# Replacements in a minibinder against Ribonuclease HII

The surface covered by this binder consisted of an exposed β-strand edge and the helices flanking it, with aromatic side chains near the middle and arginines toward the rim. It belongs to the RNase H type-2 domain of Ribonuclease HII from Nitrobacter hamburgensis.

Target sequence: WPVAGCDEVGRGPLAGPVVAAAVVLDPKRIPKGIDDSKRLTAARREELFEEITATASFAVAFASTARIDRDNILRASLWALARAVHALPDMPRHVFVDGRDRIEIACACEPVIGGDGIVLSIAAASIVAKVTRDRLMCKLAQDCPGYGFETHKGYGVPAHLEALGRLGPSPHHRSFFAPVVAARERHRA

Starting minibinder, 92 residues: MSDDDDSDFYIFTVDNKNDVISLEPSSDLSDADIDSLKYAFSLLFSKYVDDFSSEDLESFLDGMTFSKGGGNRNFKFTASELRRKIEEFLSR

In silico complex, binder last:
């Protein structure tokens, strides 16, 4: 009966870790209004994050930039999802995974395309992962100003690409993502 | 897949049924990755021990052996145990 949902955030950005979350909702204390994290306002996501983390059992796992560089973004992301599930206090009977890929875990696993809009526990996991990663990127912006991490969260928007060309890669950049490689080549001494 | 590669990540777990908070730090992180994870964990810890500044929480997390070679350092606390550990650390 314990059913977990899991999701990750941060596959697309040029900088920062991937954040995976696994969530087991308490059926007696399910927060109202859980929905796809991308369809919620930032303020509503923050409110639901506080309610989910106060009532559910959950785990958050981080795939570092070192792991992303060593393996690749897909393998790092699937690894983080599996680690988050395995870190749950009790192994769930069934796990719904956002997306099309299975993860390697000791219990039943069901990928659900668009699952963050369909399965409540995946939606909860998406909120936990999104708020955690967004807050992290805002803190990194303080250590590493000028790239715009506080706004674009590391995604390769024009402002980020322009900053990357001007400043070169930071220690938080994913070394083998194409725009980062190009910026490094321009800044070789 | 089950070798030393599992040592380069951090996991934060909450069991709200049993009031248990767990942290599994990694031993093989760059300084930038360590900074990133400290910030993430200080934000998560602040939900459970809300009378400490972010600077105090970050300092405590520095002392929890985020350095290389940390070994098997799974930390499990109730919220009151975590508070006590932070108070002990800050009084040093």
């Amino acid at each position: 009966w314990p059913v977990a949902g899991c999701d990750e955030v941060g596959r697309g950005p040029l900088a920062g870790p991937v954040v995976a979350a696994a969530v087991v909702l308490d059926p007696k204390r399910i927060p109202k209004g859980i929905d796809d994290s991308k369809r919620l306002t930032a303020a509503r996501r923050e409110e639901l994050f506080e309610e989910i983390t106060a009532t559910a059992s959950f785990a958050v796992a981080f795939a570092s930039t070192a792991r992303i560089d060593r393996d690749n973004i897909l393998r790092a992301s699937l690894w983080a999802l599996a680690r988050a599930v395995h870190a749950l206090p009790d192994m769930p009977r069934h796990v719904f995974v956002d997306g099309r890929d299975r993860i390697e875990i000791a219990c039943a696993c069901e990928p659900v395309i668009g699952g963050d809009g369909i399965v409540l526990s995946i939606a909860a996991a998406s909120i936990v992962a999104k708020v955690t990663r967004d807050r992290l990127m805002c803190k990194l912006a303080q250590d590493c100003p000028g790239y715009g991490f506080e706004t674009h969260k590391g995604y390769g928007v024009p402002a980020h690409l322009e900053a990357l060309g001007r400043l070169g890669p930071s220690p938080h950049h994913r070394s083998f993502f194409a725009p980062v490689v190009a910026a490094r080549e321009r800044h070789r001494a | 897949m089950s070798d030393d590669d599992d040592s380069d990540f951090y996991i934060f777990t909450v069991d709200n049924k049993n009031d248990v908070i767990s942290l599994e730090p990694s031993s093989d992180l760059s300084d930038a990755d360590i900074d990133s994870l400290k910030y993430a964990f200080s934000l998560l810890f602040s939900k459970y021990v809300d009378d400490f500044s972010s600077e105090d929480l970050e300092s405590f997390l520095d002392g929890m052996t985020f350095s290389k070679g940390g070994g098997n350092r799974n930390f499990k606390f109730t919220a009151s145990e975590l508070r006590r550990k932070i108070e002990e650390f800050l009084s040093r």

Every structure and binding outcome here was predicted, and nothing was measured.

In the starting model, binder Tyr10, Phe12 and Val14 paired through their backbones with target Phe62, Val60 and Phe58. The binder's first helix lay across target Phe62, and its acidic N-terminal loop reached target Arg67 and Arg70. Each round modified the parent sequence, meaning the best design up to that point.

## Round 1: N16K and Y48I

With N16K and Y48I, the design underperformed the parent sequence by a wide margin in silico. Binder Asn16, just past the first strand, had hydrogen-bonded to the backbone of target Thr53 and Ala56, and binder Tyr48, on the first helix, to that of Thr53. Losing those bonds may have mattered, but no reliable pose emerged to confirm it.

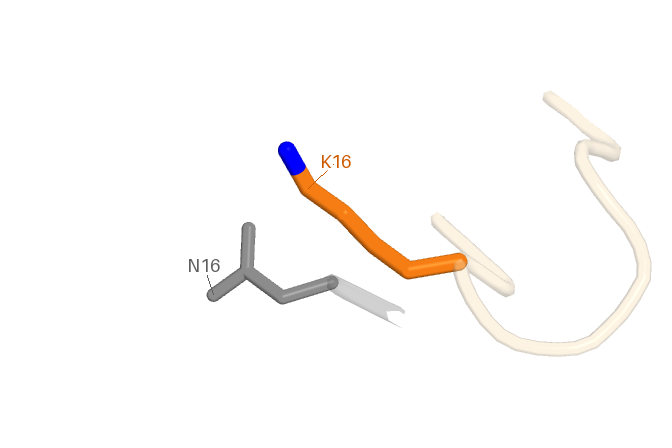
N16K, with the old binder overlaid on the new pose and no target residue near enough to draw; close-ups show old side chains gray, new ones orange and target residues blue. Each close-up shows one of several predicted models, with close polar atoms joined by dashes; the text goes by what most predictions agree on, which may be fewer bonds.

## Round 2: N16L, D33S and A40M

Together, N16L, D33S and A40M greatly outperformed the parent sequence in silico, and all were carried forward. On the binder helix, Ala40 had touched only target Phe62, whereas Met40 also reached Thr132 and Leu136, plausibly filling a hydrophobic gap. Binder Leu16 gave up the asparagine's hydrogen bonds but stayed against target Thr55 and Ala56, its backbone bonding to Ser57. Binder Ser33 lost the aspartate's bond to target Thr65. The methionine offered an attractive explanation, though it was not tested alone.

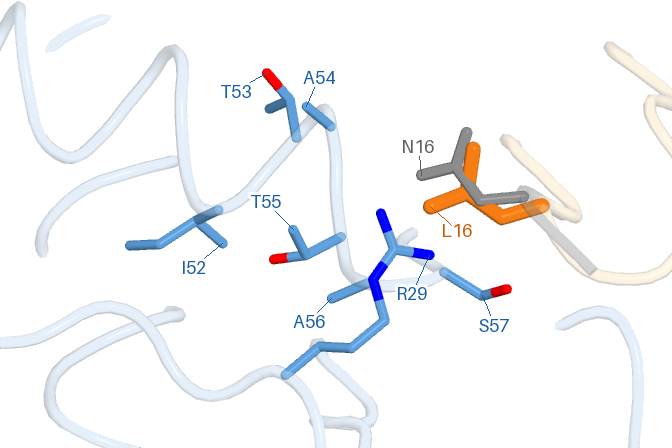
N16L beside target Thr53, Thr55, Ala56 and Ser57.

## Round 3: L16N and S36A

The L16N and S36A variant outperformed the parent sequence in silico and took its place. Binder Asn16 recovered its hydrogen bonds to the backbone of target Thr53 and Ala56, as suits an amide facing exposed peptide groups, and its own backbone bonded to target Arg29. On the helix, binder Ala36 only grazed target Leu136, where serine had packed, while binder Leu44 gained contact with target Val60 and Phe62. Either replacement could have contributed.

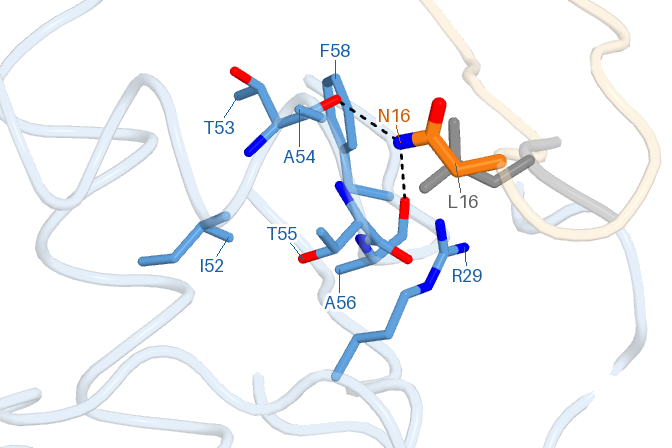
L16N with target Arg29, Thr53, Ala54, Thr55 and Ala56.

## Round 4: Y10F, A36T and L44F

Combining Y10F, A36T and L44F gave a design that underperformed in silico and was dropped. Binder Phe10 kept the tyrosine's contacts, and Thr36 settled against target Phe62 and Leu136. Binder Phe44 reached target Phe58 and Thr132 but left Phe62, which also lost binder Phe12 and Met40. The added bulk may have disturbed the packing around that ring.

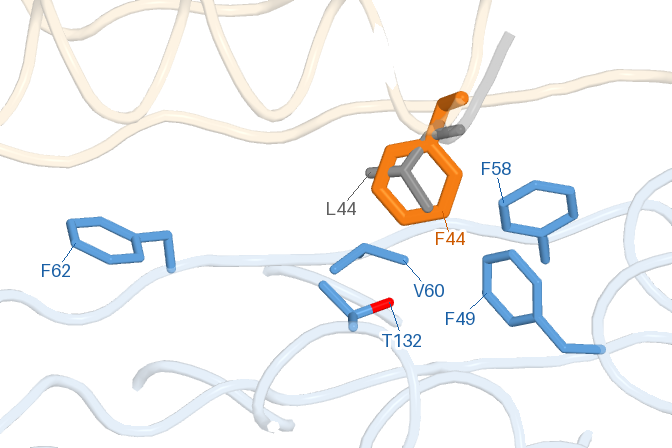
L44F among target Phe49, Phe58, Val60, Phe62 and Thr132.

## Round 5: N16Q

N16Q roughly matched the parent sequence in silico and was not adopted. The glutamine still bonded to the backbone of target Thr53 and Ala56, while its own backbone switched from target Arg29 to Ser57. Either amide apparently served this loop position.

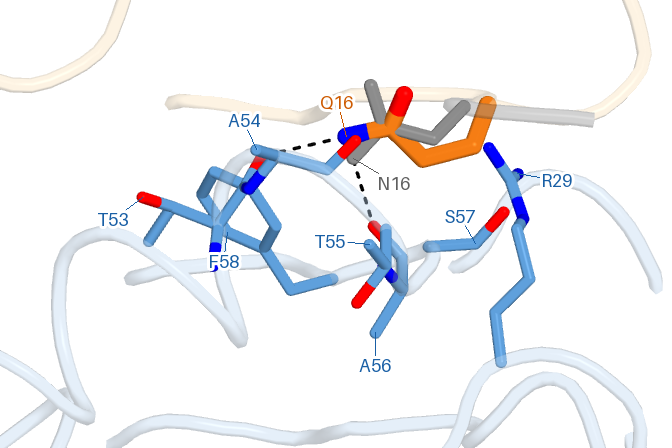
N16Q near target Arg29, Thr53, Ala56 and Ser57.

## Round 6: D15Q

The single replacement D15Q underperformed severely in silico. Binder Asp15, at the end of the first strand, had rested on target Pro89, and the variant could not be placed with confidence. That modest contact did not explain so large a loss.

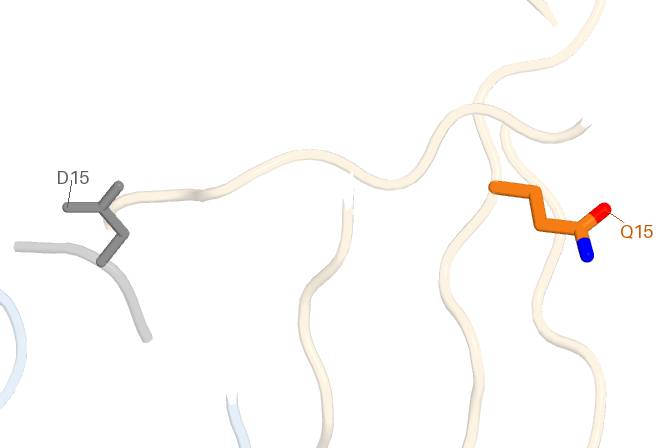
D15Q, with the old binder superposed on the new pose and no target residue in drawing range.

## Round 7: D4S, V14Y and Y39E

A design carrying D4S, V14Y and Y39E also underperformed heavily in silico, and its pose was uncertain. Binder Asp4 had only brushed target Arg67, but Val14 had paired with target Phe58, and Tyr39 had lain against target Arg135 and Lys139. Tyrosine may have crowded the paired strand, or glutamate, despite its complementary charge, may have been a poor substitute for a ring.

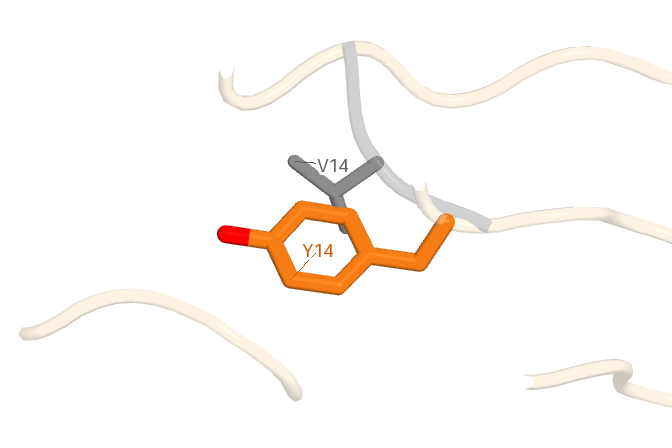
V14Y, with the old binder overlaid on the new pose and no target residue close enough to show.

## Round 8: S7L

S7L slightly outperformed the parent sequence in silico and was kept. In the binder's N-terminal loop, Ser7 had scarcely reached target Arg67 and Arg70. Leucine packed against both and against Ala66, and its backbone bonded to Arg67. Arginine has an aliphatic stem beneath its charge, which probably gave the leucine a useful surface.

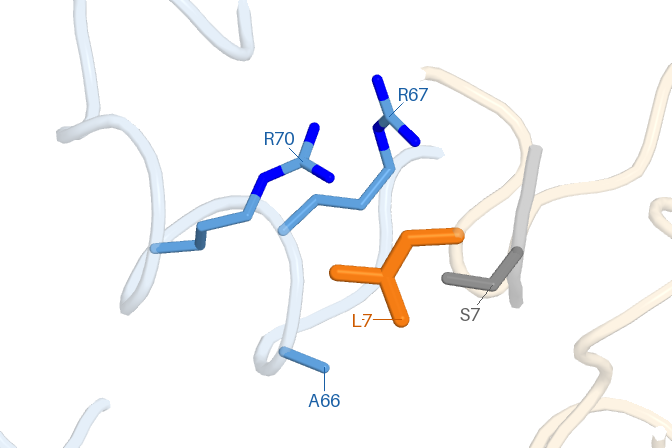
S7L against target Ala66, Arg67 and Arg70.

## Round 9: M1E

With M1E, the design narrowly underperformed the new parent sequence in silico. Neither residue held a stable target contact at the binder's N-terminus. Nearby, binder Asp4 gained a salt bridge to target Arg67, while binder Leu7 and Asp8 lost hydrogen bonds to target Arg67 and Ser64, suggesting an indirect effect.

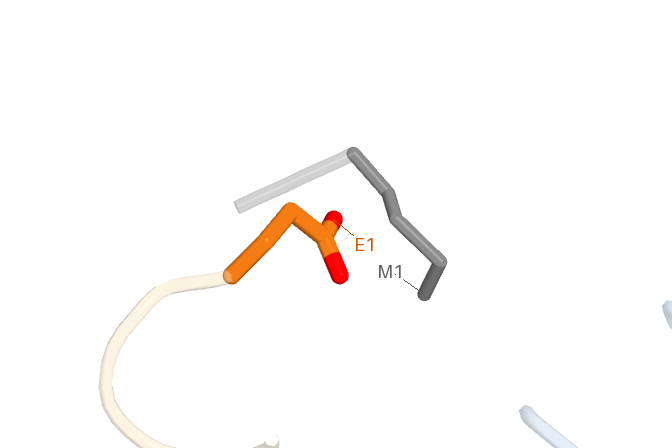
M1E, with the old binder superposed on the new pose and no target residue near enough to draw.

## Round 10: L43I and K47V

The helix replacements L43I and K47V underperformed by a large margin in silico. Binder residue 43 kept target Arg135 but traded Phe49 for Leu136. Binder Val47 met target Phe49 but lacked the lysine's hydrogen bond to the backbone of target Ala54. Far away, binder Leu7 lost its hold on target Ala66 and Arg67, so the disturbance seemed to spread.

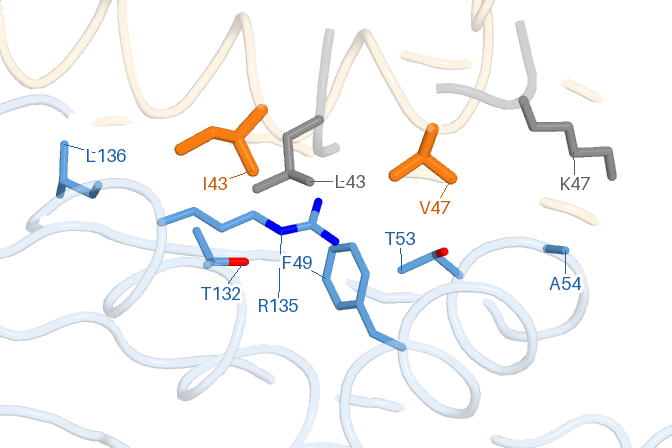
L43I and K47V with target Phe49, Ala54, Arg135 and Leu136.

## Round 11: S54D

S54D underperformed slightly in silico. This position, on the binder's second helix, made no persistent target contact before or after. Binder Leu7 and Asp8 again lost hydrogen bonds, but nothing local explained the result.

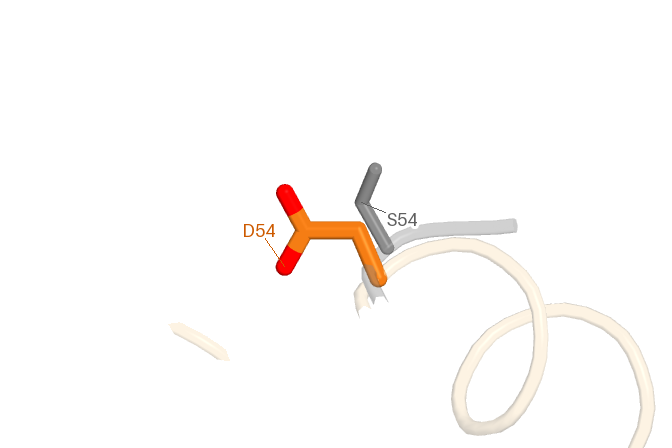
S54D, with no target residue within drawing distance.

## Round 12: L43I, Y48Q and S54D

When L43I, Y48Q and S54D came together, the design underperformed sharply in silico. The binder shifted on the target, its residue 43 left target Phe49 for Thr132, and its Leu7 lost target Ala66 and Arg67. Binder positions 48 and 54 had no lasting target contact in either model, so any role they played was probably indirect.

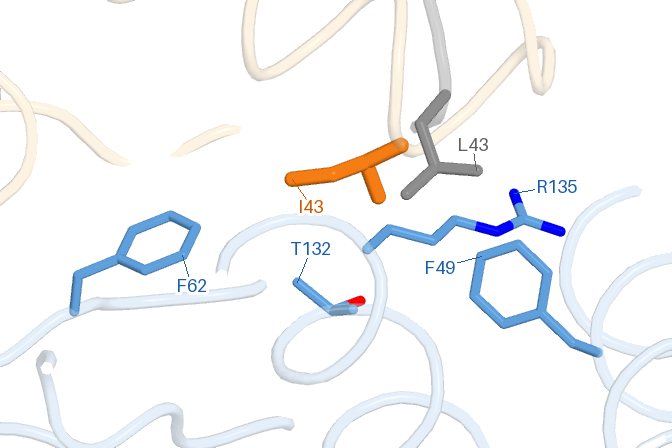
L43I amid target Phe49, Phe62, Thr132 and Arg135.

## Round 13: V14I and E24V

Pairing V14I with E24V produced a design that greatly underperformed in silico. No dependable pose remained to compare with the old contacts, in which binder Val14 sat on target Phe58 and binder Glu24, on the second strand, formed a salt bridge with target Arg83. Valine cannot make that bridge, which was one possible cause.

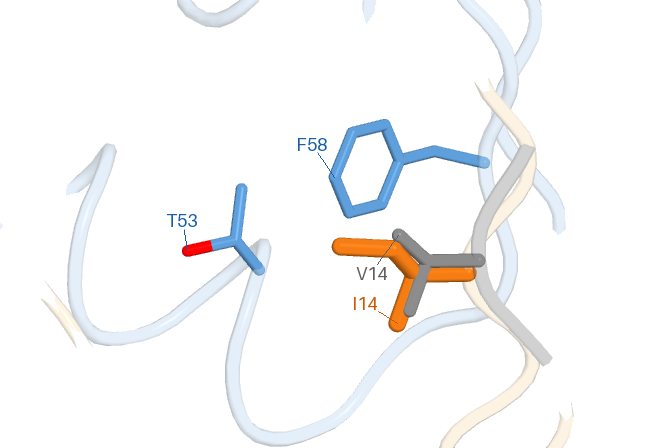
V14I beside target Thr53 and Phe58.

## Round 14: L7E, I11N and Y39W

The L7E, I11N and Y39W variant underperformed drastically in silico, leaving its placement unresolved. All three binder positions had supplied packing: Leu7 on target Ala66, Arg67 and Arg70, Ile11 on target Ala61 and Arg83, and Tyr39 on target Arg135 and Lys139. Making the first two polar may have spoiled those contacts, though the bulkier tryptophan could also have interfered.

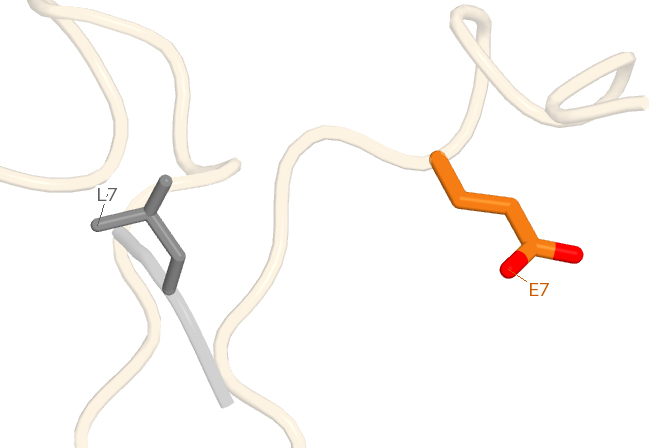
L7E, with the old binder overlaid on the new pose and no target residue in drawing range.

## Round 15: L43I

Alone, L43I performed on a par with the parent sequence in silico and was not retained. Isoleucine packed against target Phe49 and Arg135 just as leucine had. This pointed toward K47V in round 10 and, since S54D alone cost little, toward Y48Q in round 12, although the combinations themselves could have been responsible.

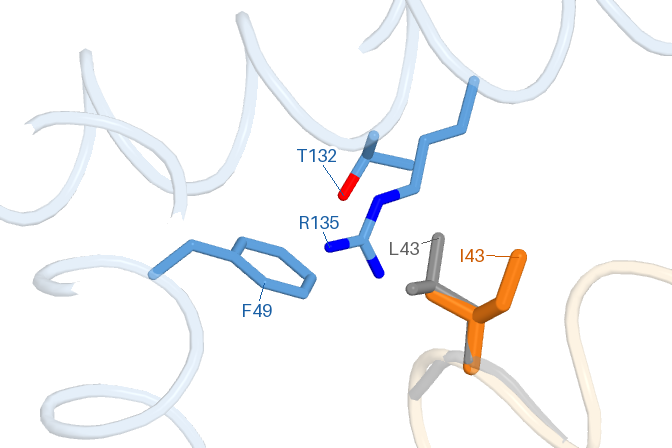
L43I with target Phe49, Thr132 and Arg135.

## Round 16: V14I and A32T

V14I with A32T came out about level in silico, so the parent sequence stood. Binder Ile14 preserved the pairing and packing with target Phe58, and binder Thr32, on the first helix, met target His172 more fully than alanine had. The apparent tolerance of isoleucine made E24V the likelier cause of the loss in round 13.

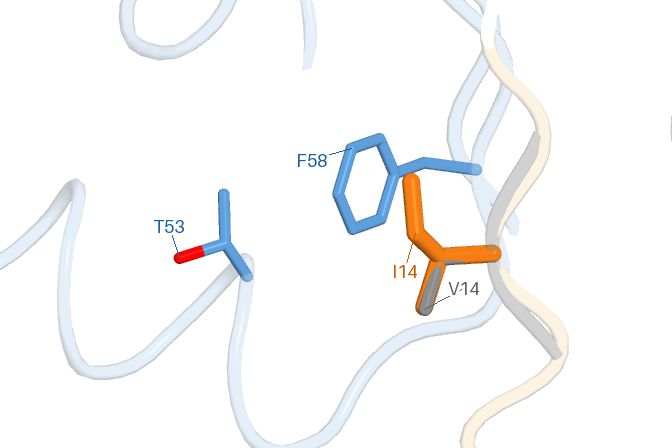
V14I next to target Thr53 and Phe58.

## The design carrying S7L, D33S, S36A and A40M

The best design overall came from round 8. It far outperformed the starting binder in silico and had a confidently predicted interface.

Final sequence: MSDDDDLDFYIFTVDNKNDVISLEPSSDLSDASIDALKYMFSLLFSKYVDDFSSEDLESFLDGMTFSKGGGNRNFKFTASELRRKIEEFLSR

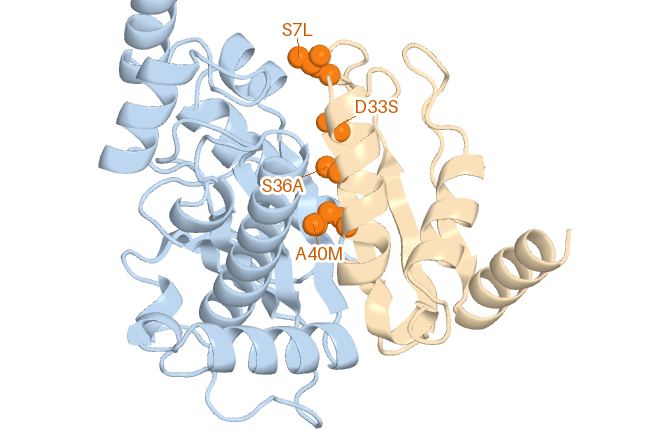
The final complex, with the target pale blue, the binder pale orange and side chains that differ from the start as orange spheres.

The predictions favored a binder whose Tyr10, Phe12 and Val14 paired with the target strand from Phe58 to Phe62. Beside that strand, they favored nonpolar, nonaromatic helix side chains, with Met40, Leu44 and leucine or isoleucine at 43 covering the patch around target Phe49 and Phe62. At the rim, the preferred binder had Leu7, Ile11 and Tyr39 packed against the target's basic side chains, an amide at 16 for the backbone of target Thr53 and Ala56, and Glu24 opposite target Arg83.

The clearest replacement to avoid was D15Q. On the less direct evidence of combined replacements, the models also disfavored aromatic bulk at binder positions 14 and 44, polar replacements for Leu7 and Ile11, and the loss of Glu24, Tyr39, Lys47 or Tyr48.